# Editing a minibinder against nicotinic acid mononucleotide adenyltransferase

The starting design is an 88-residue helical minibinder. Its target is nicotinic acid mononucleotide adenyltransferase from unclassified Flavobacteriales, possibly just one domain of it. All structures and outcomes here come from computation, and none has been measured in an experiment.

Target sequence: MKIIVTIIFLLTFTPSFSQTNEVTLNKKKKQNIEISYSSGELKEKGKKKLMKKLSSTNSGRINGVMAYFKHGKWIEFYKNGKKKRIVIYNKDEIVSVKKEWDENGNRIN

Starting design: SSETKRRLKAVRAKVKAKLDELKKLTDLDEIILKGLQIEEEVFQMLDDVGQAVMPSMSEAKRKKVFKQIKSIYDKMADKIEEIVEAAS

Co-folded model of the target and the binder:
């Protein structure tokens, strides 16, 4: 993974060399994301991955949106710092809720 | 329909051939660039299929065909990522 990330960054930062593919070259870039409550405590964390999300029109045209989407395991927290949920995402869509707890740390599922 | 099945089968075969060619490369930079080209080529093939078959379909049938199109694209993209990771 390190080599892939390094090469993608180099290709991304030399646009005169790979201008026609710069959007596609960002596809392999993953970002570690942490989101906090307005009061400052960690609310959730996970990765976003640059991916193409397909959709279709009624005419059958296939469209693709390149963006950073939530991907893989995400961990949510209560303000007290205890885990709330572990969720699996694919392209911003929840695939499954693996674990869930109440505010006292008791497993709900 | 048999025409939809035929068109999607042809795309799946072309995807397999393109992935087999990608697997023969050993240079990581070449693999990454070729992988990006394959993704764009396959996207265009799938858009062509959608425009050819979906206008005559009910909404329910269009949704079923789109799920197949999405599956082909997503599986190909996942496989390309695997090939890149294996070469890293």

The binder lays its second and third helices against the target's strands and neighboring loops. Its Phe43, Phe66, Ile69 and Tyr73 gather around target Leu54 and Ile62, while its Glu40, Asp47, Asp74 and Glu81 form salt bridges with target Lys52, Arg61, Lys91 and Lys49, respectively.

Each mutant is compared with the parent sequence, meaning the best design so far. Edited positions always belong to the binder.

## 1. Positions 66 and 85

What happens with asparagine in place of Phe66 and tryptophan in place of Glu85? Phe66, on helix 3, rests on target Leu54, Ser55, Ser56 and Ile62; Glu85 has no lasting contact.

Prediction: The mutant ranks lower and is dropped. Asn66 only grazes target Ser56, Trp85 meets target Lys29, and the binder shifts, losing its backbone hydrogen bond from Gln51 to target Gly60. Asparagine probably covers the nonpolar patch poorly, though either edit could contribute.

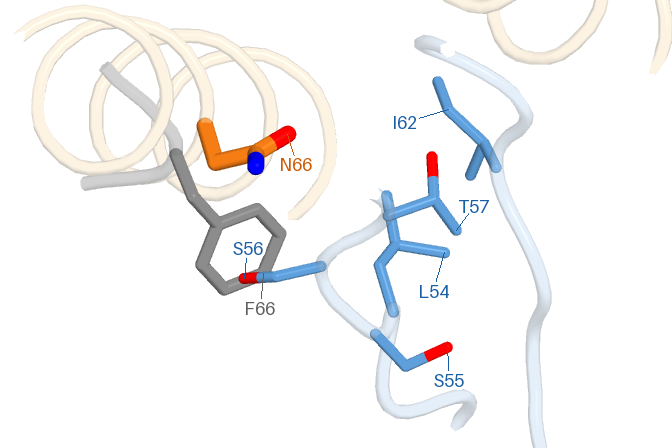
Asparagine in place of Phe66 near target Leu54, Ser56 and Ile62, with the old side chain gray, the new one orange and target residues blue. Throughout, dashed lines are the polar contacts of just the one model drawn; only those that persist from model to model count as bonds in the text.

## 2. Positions 36 and 81

Leu36, on helix 2, touches target Leu25, and Glu81, on helix 3, pairs with target Lys49. How does the design fare with aspartate in place of Leu36 and methionine in place of Glu81?

Prediction: The calculation disfavors the pair, so the parent stays. Asp36 forms a salt bridge with target Lys27, and Met81 lies against target Lys27 and Lys28. These contacts apparently fail to repay those surrendered, but the edits cannot be judged separately.

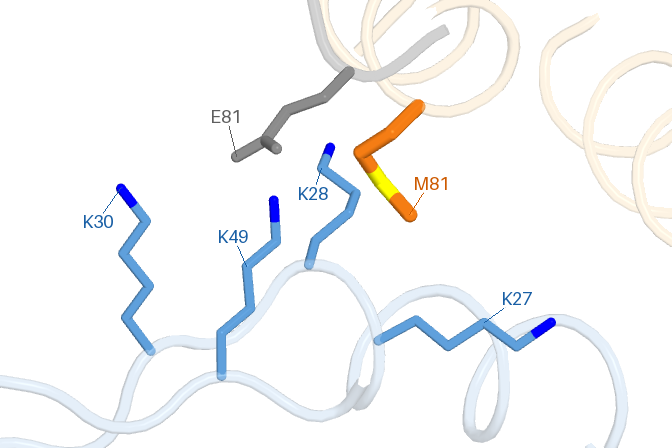
Methionine in place of Glu81, with target Lys27, Lys28 and Lys49.

## 3. Position 32

Ile32, on helix 2, just brushes target Leu25. What does methionine in place of Ile32 do?

Prediction: The ranking hardly moves, and the parent is kept. Met32 settles against target Thr24 and Leu25, and binder Ser88 gains a hydrogen bond to target Lys28. Extra contact at this edge seems to count for little.

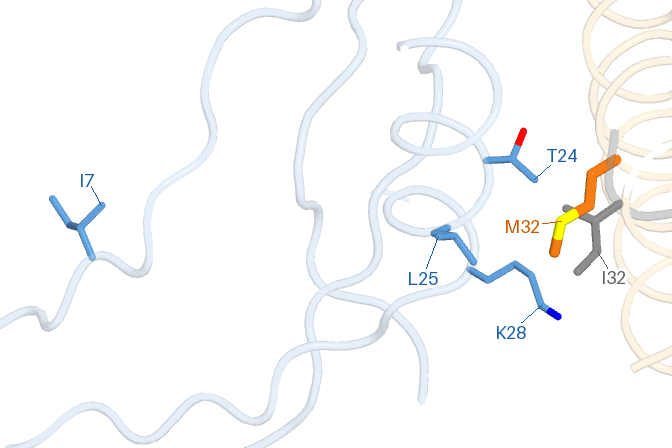
Methionine in place of Ile32, with target Thr24 and Leu25.

## 4. Positions 77 and 81

What follows from histidine in place of Ala77 and isoleucine in place of Glu81? On helix 3, Ala77 makes no regular target contact, while Glu81 bridges to target Lys49.

Prediction: This mutant ranks far lower and is discarded. The calculation cannot place it reliably, so no new contacts can be read. Added bulk at 77, the lost charge at 81, or both may be responsible.

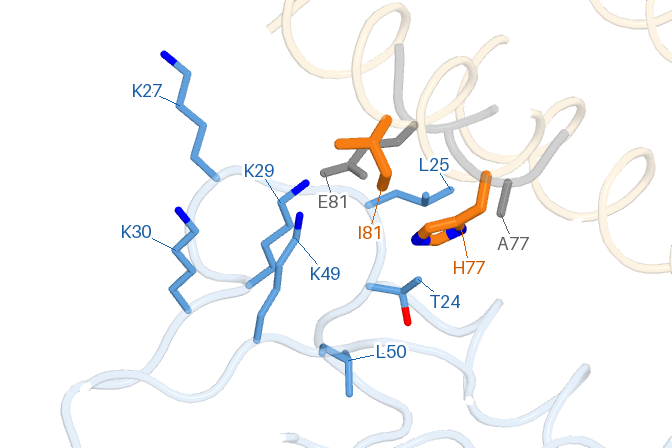
Histidine in place of Ala77 and isoleucine in place of Glu81, with target Lys27, Lys30 and Lys49.

## 5. Position 28

Leu28, on helix 2, has no consistent partner on the target. How does isoleucine in place of Leu28 compare?

Prediction: The two rank about equally, and the parent remains. Ile28 finds no partner either, as might be expected of a conservative edit outside the interface.

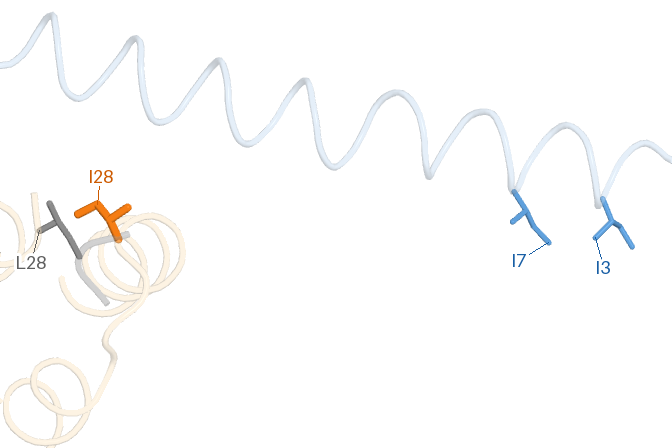
Isoleucine in place of Leu28, with target Ile3 and Ile7.

## 6. Position 88

Ser88 ends the binder and makes no sustained target contact. What comes of leucine in place of Ser88?

Prediction: The calculation has no real preference, and the edit is left behind. The binder repositions and Leu88 skims target Asn26, probably too lightly for its nonpolar surface to matter.

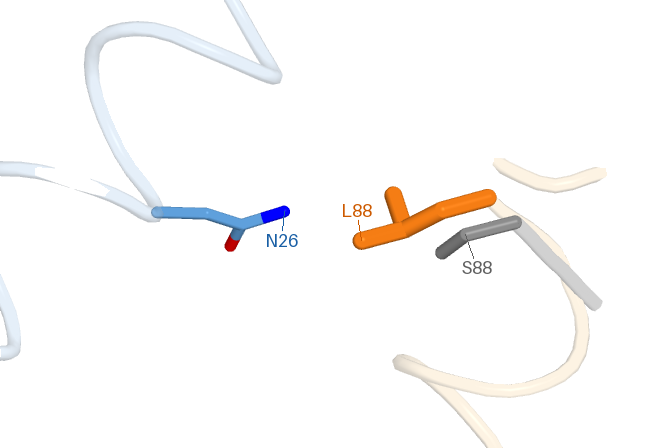
Leucine in place of Ser88 near target Asn26, with the old binder overlaid on the new pose.

## 7. Position 62

Binder Arg62, on helix 3, lies against Asn58 in a target loop and hydrogen-bonds to it. What is the effect of lysine in place of Arg62?

Prediction: The mutant ranks level with the parent, which stays. Lys62 hydrogen-bonds to the backbone of target Asn58, suggesting that either long, positive side chain can serve.

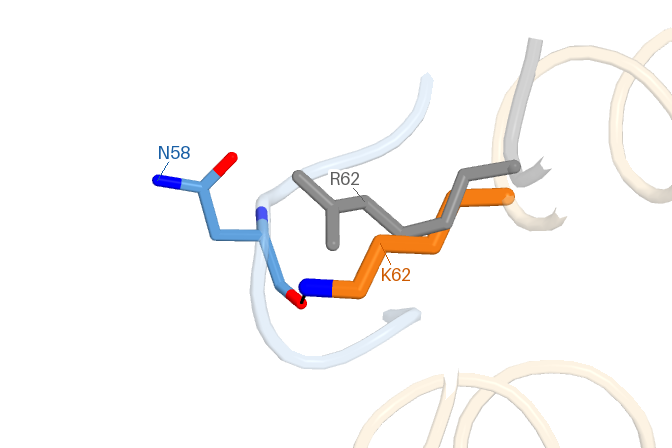
Lysine in place of Arg62, with target Asn58.

## 8. Positions 32 and 85

How does the binder respond to tyrosine in place of Ile32 and tyrosine in place of Glu85? Ile32 lightly touches target Leu25, and Glu85 has no regular partner.

Prediction: Neither favored nor disfavored, this mutant is set aside. In a shifted pose, Tyr32 leans on target Leu25 and Tyr85 grazes target Asn26. The rings seem to add little at these peripheral sites.

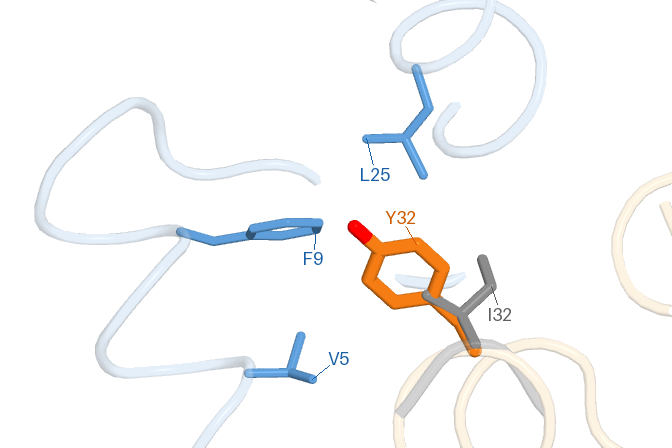
Tyrosine in place of Ile32 near target Leu25, with the old binder overlaid on the new pose.

## 9. Position 39

Glu39 sits on helix 2 without a persistent target contact. Where does alanine in place of Glu39 rank?

Prediction: It ranks lower, and the parent is retained. Ala39 makes no lasting contact either, yet the binder moves. Direct contacts do not explain the result; the negative charge may help at a distance against this lysine-rich target.

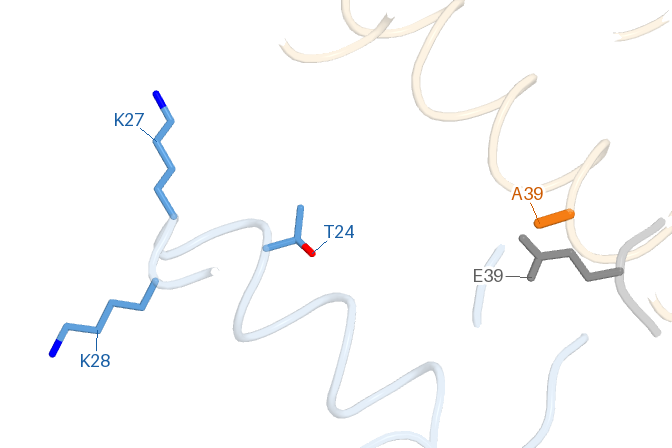
Alanine in place of Glu39, with target Thr24, Lys27 and Lys28.

## 10. Position 85

Glu85, late in helix 3, has no steady hold on the target. What does arginine in place of Glu85 bring?

Prediction: The ranking is essentially unchanged, so the parent continues. Arg85 also stays free of the target, which probably explains why reversing the charge is tolerated.

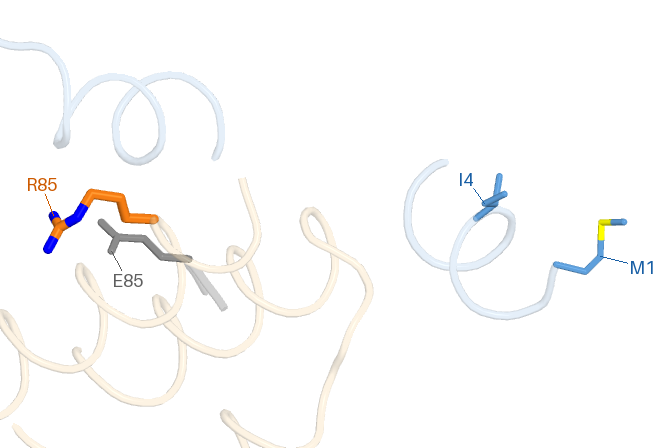
Arginine in place of Glu85, with target Met1 and Ile4.

## 11. Position 39

What about serine in place of Glu39, the helix 2 residue with no fixed target partner?

Prediction: Serine is disfavored and is not kept. It makes no regular contact, the pose shifts, and binder Phe43 loses touch with target Lys52 and Gly64. Alanine and serine both remove charge and length, so one of those properties may help position the binder.

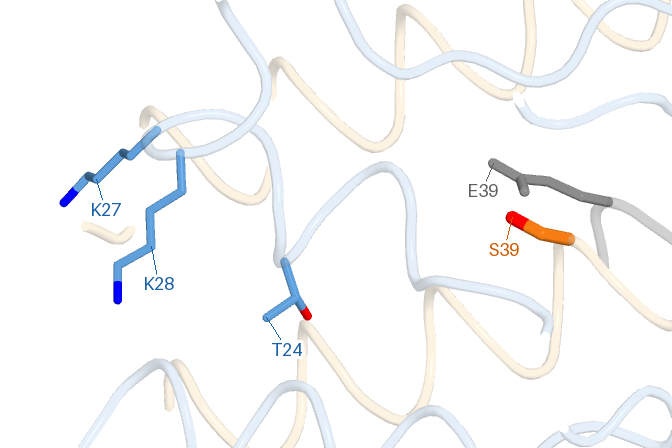
Serine in place of Glu39, with target Thr24, Lys27 and Lys28.

## 12. Position 66

Phe66 covers target Leu54, Ser55, Ser56 and Ile62. How is lysine in place of Phe66 received?

Prediction: The calculation strongly disfavors it and finds no dependable pose; the parent stands. Burying a charge against leucine and isoleucine is likely costly. Together with the asparagine mutant, this suggests that the site prefers a nonpolar side chain.

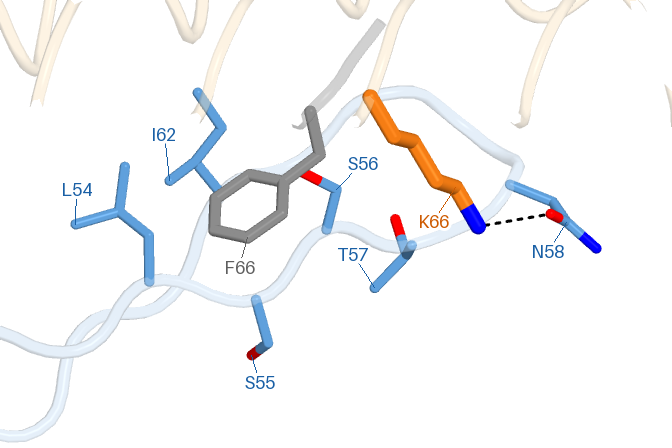
Lysine in place of Phe66, with target Leu54, Ser55, Ser56 and Ile62.

## 13. Position 77

Ala77, on helix 3, has no sustained target contact. What results from lysine in place of Ala77?

Prediction: The mutant ranks below the parent and is dropped. Lys77 finds no partner, and as the binder shifts, its Glu39 pairs with target Lys52 while its Phe43 leaves target Gly64. The cause is unclear, though both mutants that enlarge position 77 rank lower, hinting that small size suits it.

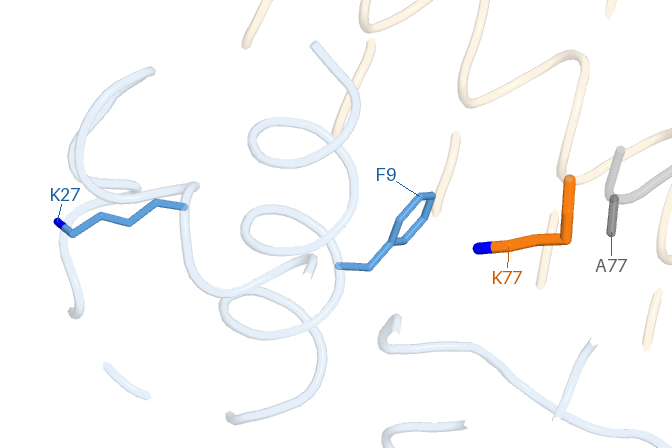
Lysine in place of Ala77, with target Phe9 and Lys27.

## 14. Positions 43 and 66

Phe43, on helix 2, contacts target Lys52, Leu54, Ile62, Asn63 and Gly64, while Phe66 covers target Leu54, Ser55, Ser56 and Ile62. What happens with histidine in place of Phe43 and leucine in place of Phe66?

Prediction: This mutant ranks higher and becomes the parent sequence. His43 stays against target Lys52 and Leu54, and hydrogen-bonds to Lys52 and the backbone of Ile62. Leu66 rests on target Ser55 and Ser56. Binder Met54 now reaches target Ser56, and binder Lys70 reaches target Leu54.

Histidine plausibly satisfies polar groups that phenylalanine can only cover, while leucine keeps position 66 nonpolar. Neither edit is tested alone, so the credit belongs to the pair.

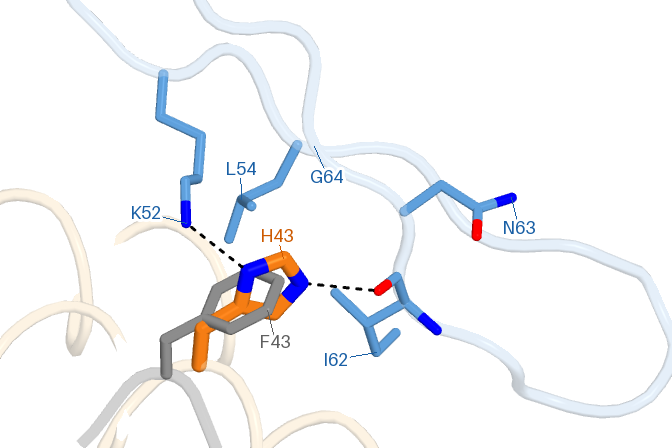
Histidine in place of Phe43, with target Lys52, Leu54 and Ile62.

## 15. Position 70

In the new parent, Lys70 on helix 3 lies against target Leu54. How does glutamate in place of Lys70 fare?

Prediction: The calculation favors it, and it is carried forward with His43 and Leu66. Glu70 keeps the contact with target Leu54, hydrogen-bonds to its backbone and forms a salt bridge with target Lys91. The charge reversal probably turns repulsion from Lys91 into attraction.

Elsewhere, binder Asp78 pairs with target Lys49 and Leu66 reaches target Leu54. Binder Glu40 gives up its bridge to target Lys52, and His43 leaves target Leu54.

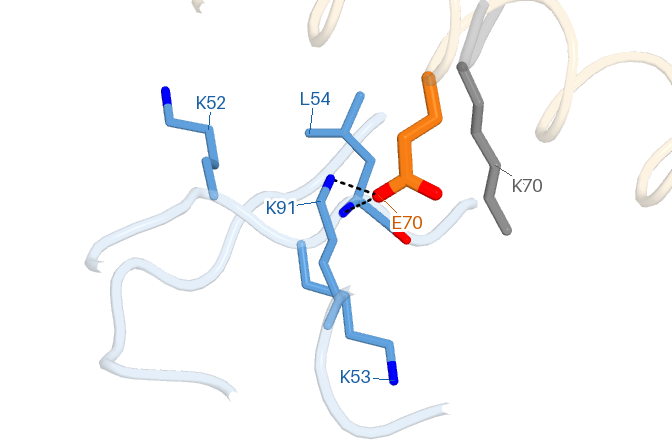
Glutamate in place of Lys70, with target Leu54 and Lys91.

## 16. Position 40

Glu40, on helix 2, now has no regular target partner. What changes with aspartate in place of Glu40?

Prediction: The mutant ranks about the same, and the parent is kept. Asp40 is also unpaired, and binder Ile32 loses a contact with target Val23. Shortening an unengaged side chain while keeping its charge appears harmless.

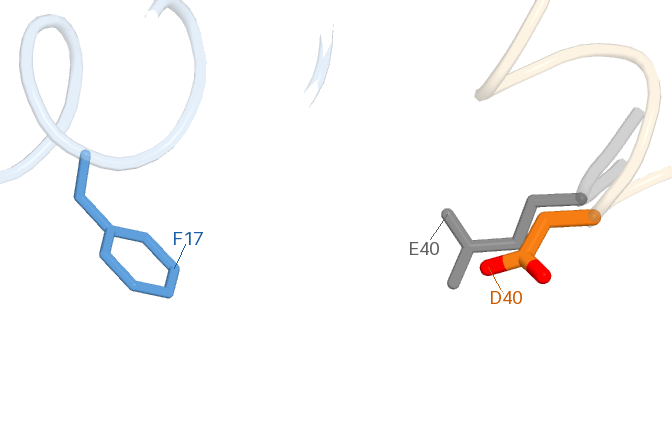
Aspartate in place of Glu40, with target Phe17.

## 17. Position 47

Asp47, on helix 2, forms a salt bridge with target Arg61 and a hydrogen bond to the backbone of target Ile62. What does isoleucine in place of Asp47 do?

Prediction: It ranks far lower and is not adopted. Ile47 merely brushes target Ile62, and binder His43 loses its hydrogen bond to target Lys52. A hydrocarbon side chain can replace neither of aspartate's polar interactions, which likely explains the fall.

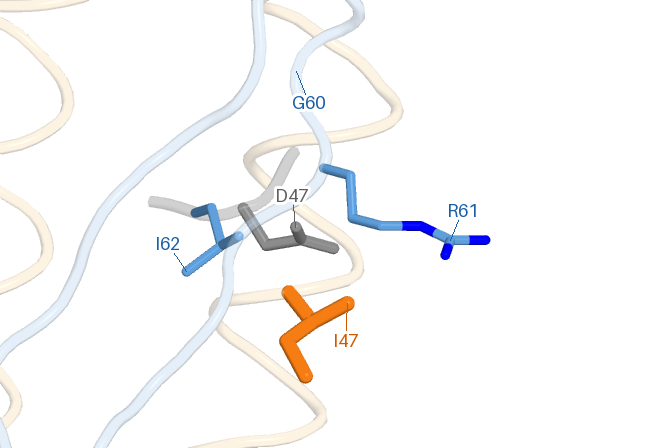
Isoleucine in place of Asp47, with target Gly60, Arg61 and Ile62.

## What this target wants from a binder

The best design is mutant 15, with histidine in place of Phe43, leucine in place of Phe66 and glutamate in place of Lys70. It ranks far higher than the starting design, and its interface is predicted with confidence.

Final design: SSETKRRLKAVRAKVKAKLDELKKLTDLDEIILKGLQIEEEVHQMLDDVGQAVMPSMSEAKRKKVLKQIESIYDKMADKIEEIVEAAS

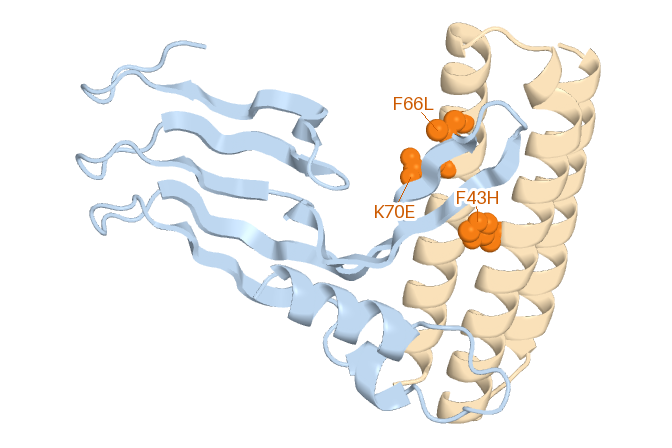
The final complex, with the target pale blue, the binder pale orange and the side chains that differ from the start as orange spheres.

The predictions favor a nonpolar center bordered by acids and hydrogen-bonding groups. Binder Met54, Leu66, Ile69 and Tyr73 cover the area around target Leu54 and Ile62, although only position 66 among them is varied. Histidine at 43, favored together with Leu66, links target Lys52 to the backbone of Ile62.

Around that center, the modelled interface uses acids to meet the target's positive charges: Asp47 with Arg61, Glu70 and Asp74 with Lys91, and Asp78 and Glu81 with Lys49. Single edits support Asp47 and Glu70 most directly. Binder position 62 accepts arginine or lysine, and the edits tried at 28, 32, 40 and 88, like arginine at 85, make little difference.

The calculation disfavors lysine at 66 or 77, isoleucine at 47, and alanine or serine at 39. Asparagine at 66, aspartate at 36 and nonpolar residues at 81 also warrant caution, though they appear only in paired edits.